# Nanobody mutants against a Gracilibacillus KTSC domain-containing protein

The target was a KTSC domain-containing protein from Gracilibacillus.

Target sequence: MMKTTTFNRQLWELNSFDSISYDKEKKLLCIYFFNGITLEFHSISEEIIFQFILETNKEGFIEERLKTTFPFHEVTCPSSVHLNM

Starting nanobody, numbered sequentially along the chain: EVQLVESGGGTVQPGGSLRLSCEVSGTITDEDLLGWDRQAPGKQRELVATIANFGFTFYADSVKGRFAISRDKDKNTVYLEMNNLKPEDTAVYYCDVIRFSRRTKKFETSWGQGTQVTVSS

A model of the two together, with the target as the first chain:
Amino acid sequence: MMKTTTFNRQLWELNSFDSISYDKEKKLLCIYFFNGITLEFHSISEEIIFQFILETNKEGFIEERLKTTFPFHEVTCPSSVHLNM
Amino acid sequence: EVQLVESGGGTVQPGGSLRLSCEVSGTITDEDLLGWDRQAPGKQRELVATIANFGFTFYADSVKGRFAISRDKDKNTVYLEMNNLKPEDTAVYYCDVIRFSRRTKKFETSWGQGTQVTVSS
Repeated sequence: MMKTTTFNRQLWELNSFDSISYDKEKKLLCIYFFNGITLEFHSISEEIIFQFILETNKEGFIEERLKTTFPFHEVTCPSSVHLNM
Repeated sequence: EVQLVESGGGTVQPGGSLRLSCEVSGTITDEDLLGWDRQAPGKQRELVATIANFGFTFYADSVKGRFAISRDKDKNTVYLEMNNLKPEDTAVYYCDVIRFSRRTKKFETSWGQGTQVTVSS
């Protein structure tokens, strides 16, 4: 089941995102950037999510650990289409 | 300041079950993590389970599938349901709060006094 959280921007000094979703069965992490882009990371274990939650430099973790270690896709939200209607 | 009081420990046979409770007093924020650590004689304290406000749960591999963490926000209480207990689960179990401090730029952990769990054949 996908679970979503929003981090405290001031506490973590975030400039590019503040929300993520994680599905532990699918090992899927979504990061929702303020510019409208979503990154979908695959093969993300619960241990990696736990490390991310505790990471003091979360934007650095995304660029230096997640993007370099795990497969990911860039997704742009469609404005109005629901394919499974 | 947060105060943590554990209860529910005891002695059980292998394969048995226990439910630990932790009453939390004081202010807890959405960024705080609540959980359980344990320390067996002669070993280092280890993380057992963690629960966050957004429903994320994390378990040590040694307890995954056997233990379940949950929280009752109305009672400000955290639970650890322990099933299929093994002798290696024998330890003092501590409720904990993990909190990021902007002053120190570090995560800081507070523990309760602990409750003994003994699994003996």

All structures and effects described here were predicted by computation, and none was checked by experiment.

## CDR2 and CDR1

The G55L mutant ranked about level with the starting design, which remained the current lead. In CDR2, G55 had only grazed target K3, whereas leucine formed a backbone hydrogen bond to it. Nearby contacts shifted, with binder F54 losing target T5 and I53, so gains and losses may have cancelled.

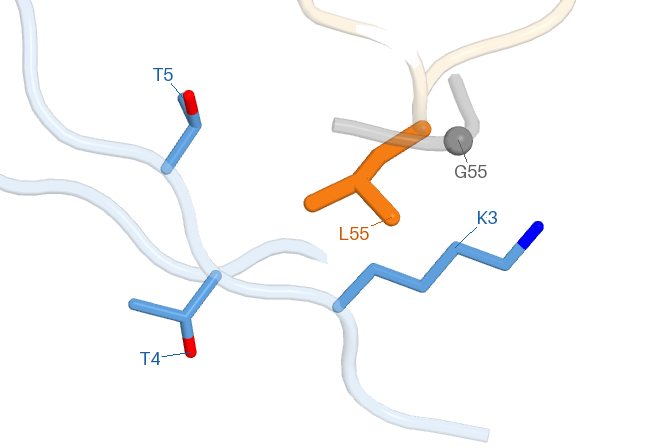
G55L beside target K3, T4 and T5, with the old side chain in gray, the new one in orange and target residues in blue. These views use one predicted model apiece and draw its polar contacts as dashes; the discussion ignores those that don't recur across predictions.

E31A, in CDR1, also left the ranking essentially unchanged. The glutamate had lain against target N8 and L11 and hydrogen-bonded to W12 and the N8 backbone, while alanine merely brushed L11 and W12. A salt bridge from binder R102 to target E13 disappeared too, suggesting that these polar contacts brought little net benefit.

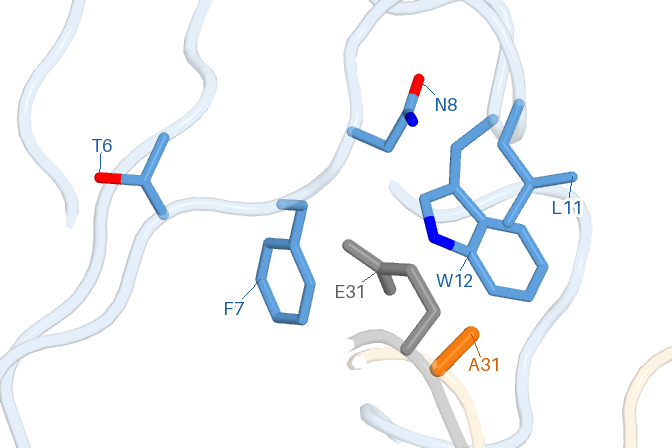
E31A with target F7, N8, L11 and W12.

F54L was a poorer predicted binder than the current lead. The CDR2 phenylalanine had rested against target T5 and I53, and with leucine the complex could not be modelled reliably. Leucine kept the hydrophobic character, so the size or flat shape of the ring probably mattered.

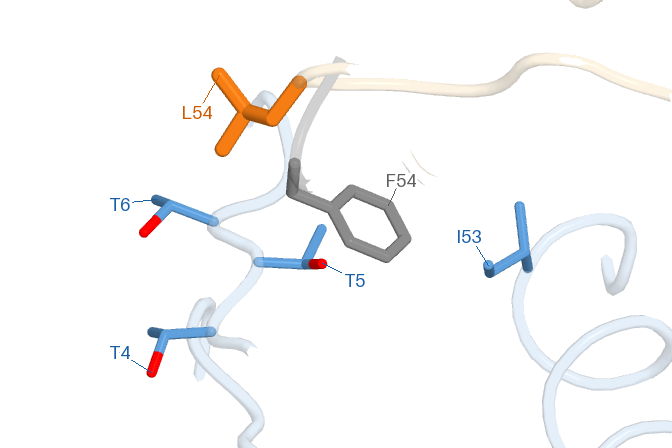
F54L near target T4, T5, T6 and I53.

## CDR3 and the CDR2 aromatic residues

Making the CDR3 mutation F107K did not appreciably move the ranking. Phenylalanine had contacted target W12 and L54; lysine kept only L54, presumably through its aliphatic stem. Binder L33 gained target F50 and binder I98 gained target L54, which may have compensated.

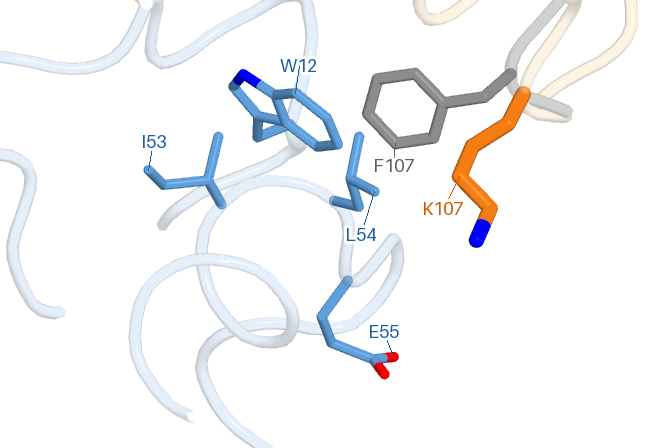
F107K with target W12, I53, L54 and E55.

The double mutant F54D/F107Y ranked worse and gave no dependable binding geometry. It replaced the ring beside target T5 and I53 with a short carboxylate and added a hydroxyl to the ring beside target W12 and L54. A charge next to I53 was a plausible liability, although this mutant alone could not separate the two mutations.

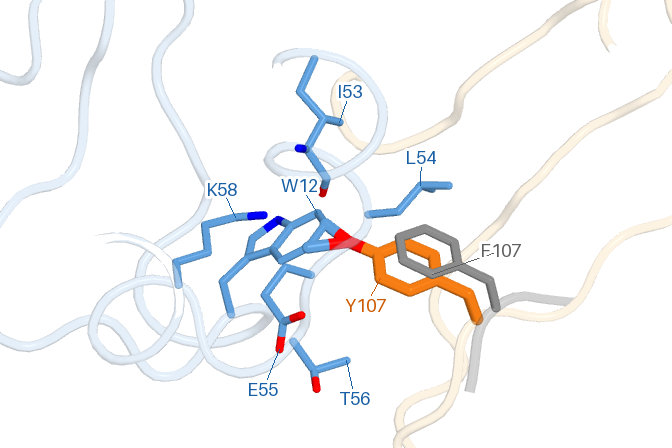
F107Y, from the double mutant, near target W12, L54 and T56.

With F58N, the nanobody became a poorer predicted binder. Binder F58 in CDR2 had covered E46, E47 and F50 on a target helix, and the mutant's placement was uncertain. A small, polar asparagine was probably unable to replace that broad contact.

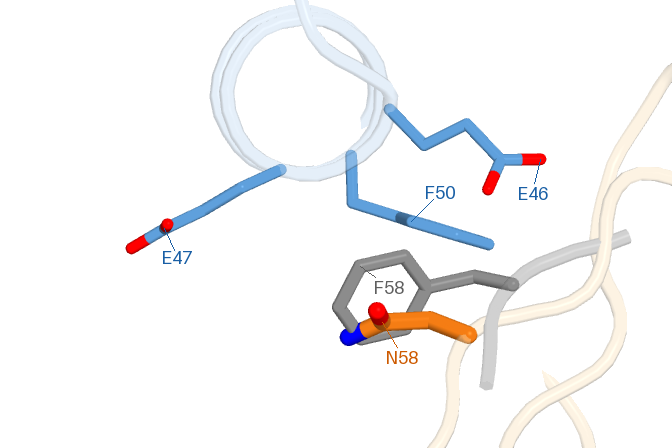
F58N opposite target E46, E47 and F50.

On its own, F107Y ranked much like the current lead. Tyrosine retained the contact with target L54 and added a hydrogen bond to its backbone, but gave up W12, while binder L33 and F54 both lost target I53. This neutral result pointed to F54D as the likelier cause of the decline in F54D/F107Y.

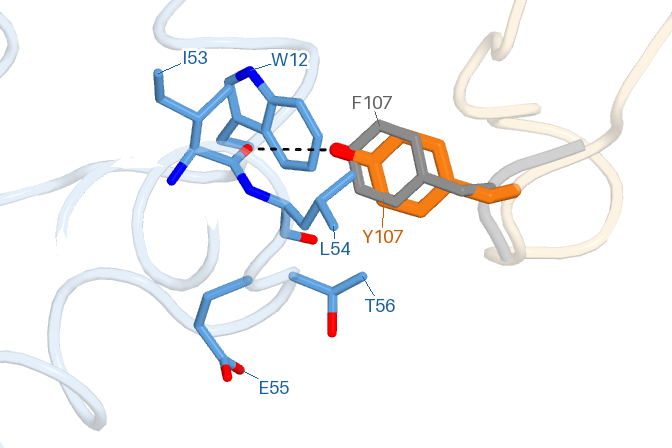
F107Y with target W12, I53, L54 and T56.

## Residues facing the target's F50–L54 helix

L33W ranked worse. In CDR1, L33 had sat against target I53 and L54, a nonpolar surface well suited to leucine. No trustworthy complex emerged with tryptophan, whose indole may have been too large for the space.

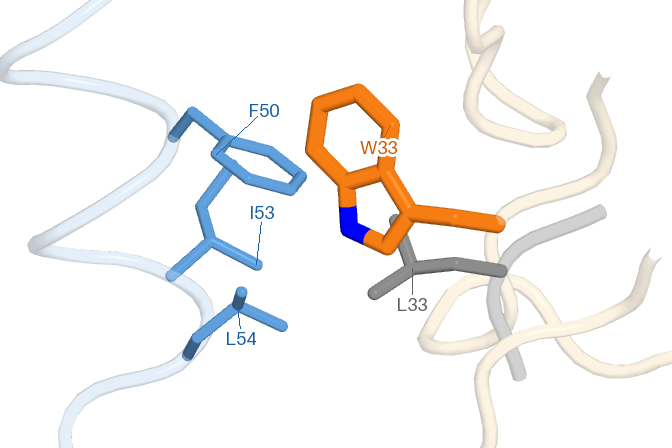
L33W facing target F50, I53 and L54.

F54I/F56L was likewise a poorer predicted binder, with an unresolved binding mode. Binder F54 had contacted target T5 and I53, and binder F56 had spanned target I49, F50 and I53. Smaller aliphatic side chains probably covered this surface less well, but the share of each mutation was unknown.

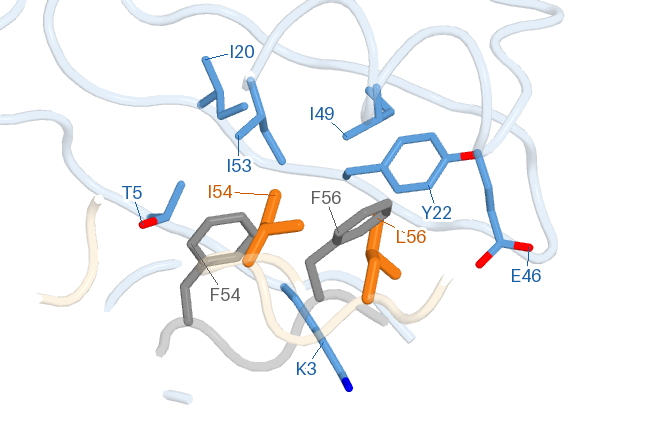
F54I and F56L among target K3, T5, Y22, I49 and I53.

The CDR2 mutant T50D ranked worse than the current lead. Binder T50 had touched the ring of target F50, and the aspartate mutant could not be placed with confidence. Burying a carboxylate against an aromatic ring without a compensating partner was likely to be costly.

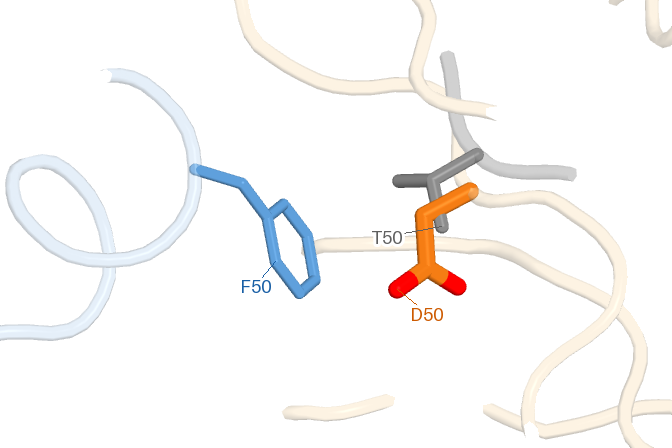
T50D next to target F50.

F107I was a far better predicted binder and became the current lead. Where phenylalanine had contacted target W12 and L54, isoleucine contacted L54 and T56. Binder L33 gained target F50 and binder I98 gained target L54, while the salt bridge from binder R102 to target E13 was lost. A compact, branched hydrophobe may have let the surfaces fit more closely. However, the same L33 and I98 contacts had appeared with F107K to no benefit, so they did not explain the size of the improvement.

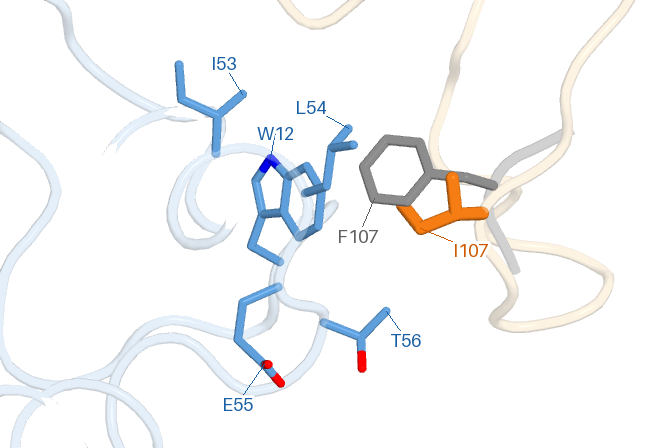
F107I with target W12, I53, L54 and T56.

## The target's N-terminal segment and the CDR3 edge

Added to the I107 lead, F54L/K105L ranked far worse and yielded no reliable complex. In that lead, binder F54 lay along target K3, T4, T5 and I53, and binder K105 in CDR3 formed a salt bridge with target E13. F54L had already been unfavorable alone, so loss of the ring probably contributed; the effect of K105L was not isolated.

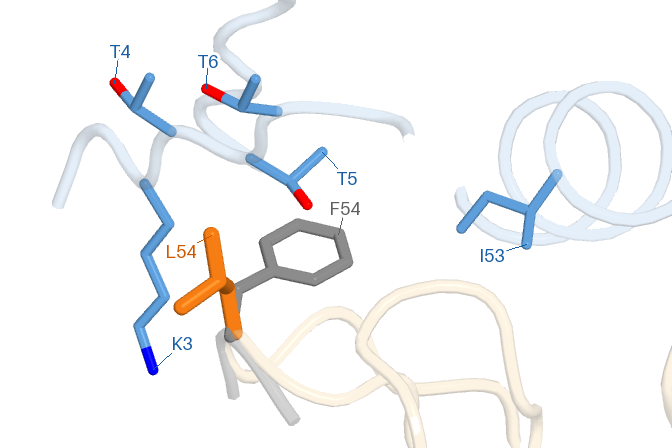
F54L, from the double mutant, beside target K3, T4, T5 and I53.

I107R was a much poorer predicted binder than the current lead. Arginine kept target L54, reached W12 and hydrogen-bonded to the I53 backbone, but lost T56. In CDR2, F54 lost target K3 and T4, and F56 lost target Y22. The long, charged side chain may have altered how the whole nanobody sat, outweighing the new hydrogen bond.

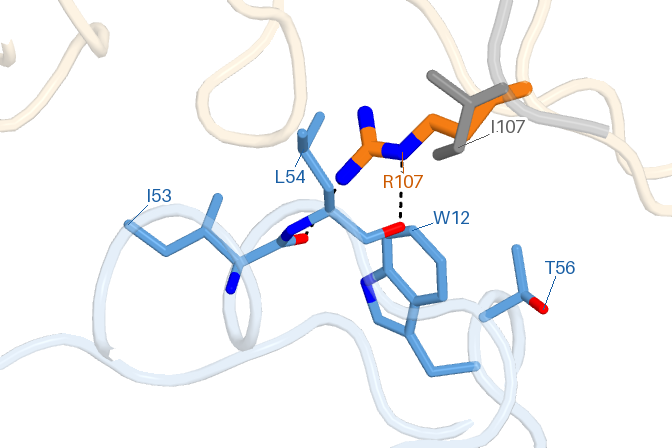
I107R with target W12, I53, L54 and T56.

E31I also ranked far worse. In the current lead, E31 contacted target F7, N8 and L11 and hydrogen-bonded to W12 and the N8 backbone; isoleucine touched only F7. The CDR2 contacts with target K3, T4 and Y22 were again lost. Alanine had been tolerated in the starting design, so the missing hydrogen bonds might not have been the whole cause, and branched bulk may have fitted poorly against this loop.

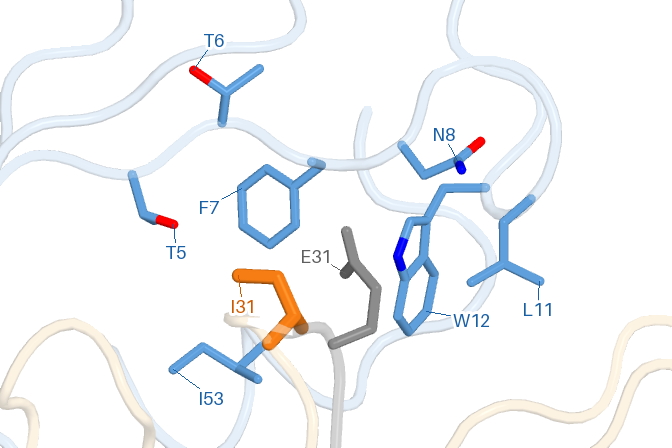
E31I near target F7, N8, L11 and W12.

The I107D mutant ranked far below the current lead. Aspartate still touched target L54 but no longer reached T56, and a salt bridge regained between framework K64 and target E46 did not make up the difference. As with arginine, a charged group seemed a poor substitute for isoleucine beside the target's leucine.

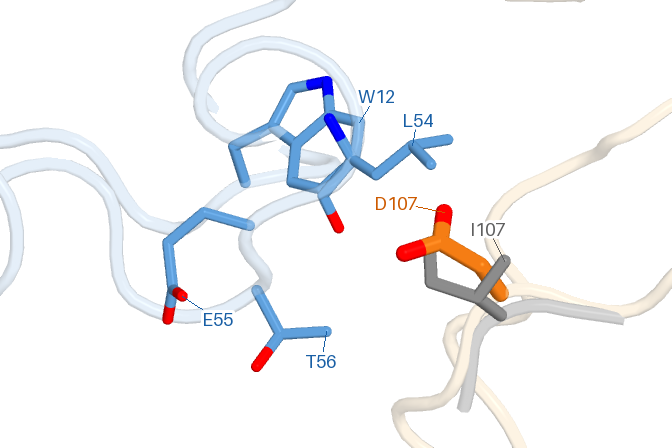
I107D with target W12, L54, E55 and T56.

## Aromatic contacts and the target's F7–W12 segment

F58Y/F100Y ranked better and was carried forward with I107 as the current lead. Binder Y58 still covered target E46, E47 and F50, and Y100 in CDR3 still met target L11, W12 and T56. The hydroxyls may have suited the polar borders of these patches, but the unchanged contacts did not explain the gain, and neither mutation was tried alone.

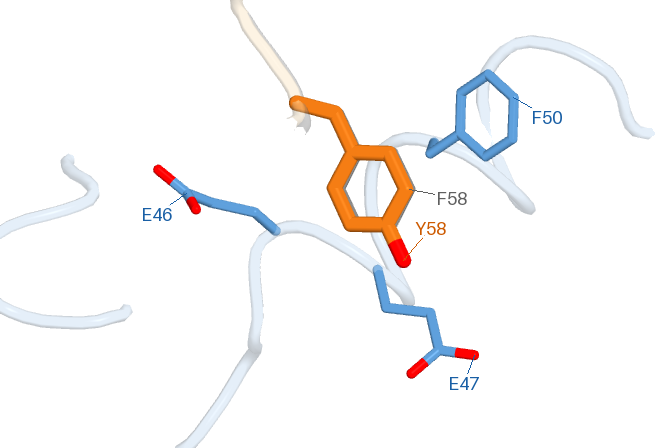
F58Y, from the double mutant, against target E46, E47 and F50.

On that background, E31D was a better predicted binder and took over as the current lead. Aspartate preserved the hydrogen bonds to target W12 and the N8 backbone, and extended the close contacts from N8 and L11 to F7 and W12. Binder I107 also gained target W12. The shorter side chain probably allowed a snugger approach while keeping the carboxylate that alanine and isoleucine lacked.

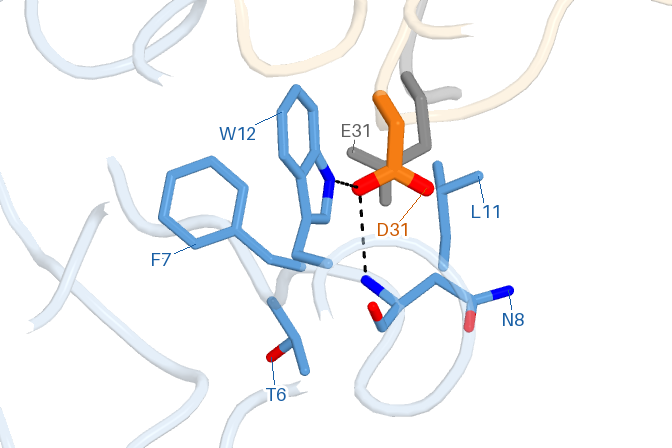
E31D with target F7, N8, L11 and W12.

## The resulting interface

The best design overall was E31D/F58Y/F100Y/F107I, which ranked far better than the starting nanobody and had a confidently predicted interface.

Final sequence: EVQLVESGGGTVQPGGSLRLSCEVSGTITDDDLLGWDRQAPGKQRELVATIANFGFTYYADSVKGRFAISRDKDKNTVYLEMNNLKPEDTAVYYCDVIRYSRRTKKIETSWGQGTQVTVSS

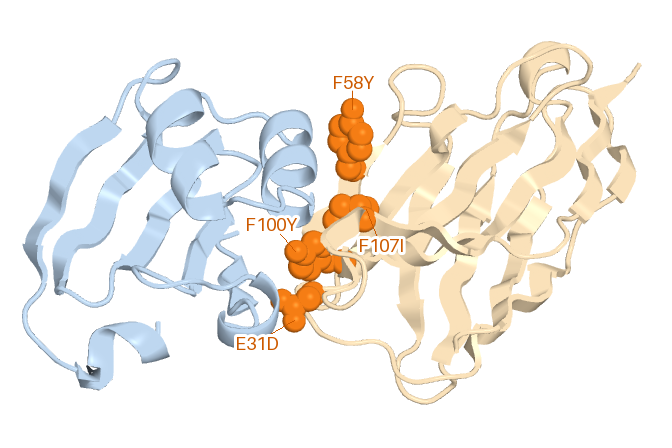
The whole final complex, with the target in pale blue, the nanobody in pale orange and the side chains that differ from the start as orange spheres.

The predictions favored broad nonpolar coverage of the target helix bearing I49, F50, I53 and L54. CDR2 supplied aromatic rings: F54 bridged target K3–T5 and I53, F56 spanned target Y22 and the helix, and Y58 covered target E46, E47 and F50. The ring was best supported at binder positions 54 and 58, since position 56 was never changed alone. Binder L33 and T50 suited the same helix as moderately sized, uncharged residues, with L47 and I98 adding contacts that were not probed.

Around target W12, the predictions favored a compact, branched hydrophobe at binder position 107, where isoleucine met target W12, L54 and T56, and a short carboxylate at position 31, hydrogen-bonded to W12 and the N8 backbone. Binder Y100 and R102 completed this side by contacting target L11, with R102 also hydrogen-bonding to the Q10 backbone.

The changes to avoid, according to the predictions, were loss of the ring at binder position 54 or 58, tryptophan at 33, aspartate at 50, isoleucine at 31, and a charged residue in place of I107. Salt bridges to target E13 and E46 appeared dispensable, as the best design had none.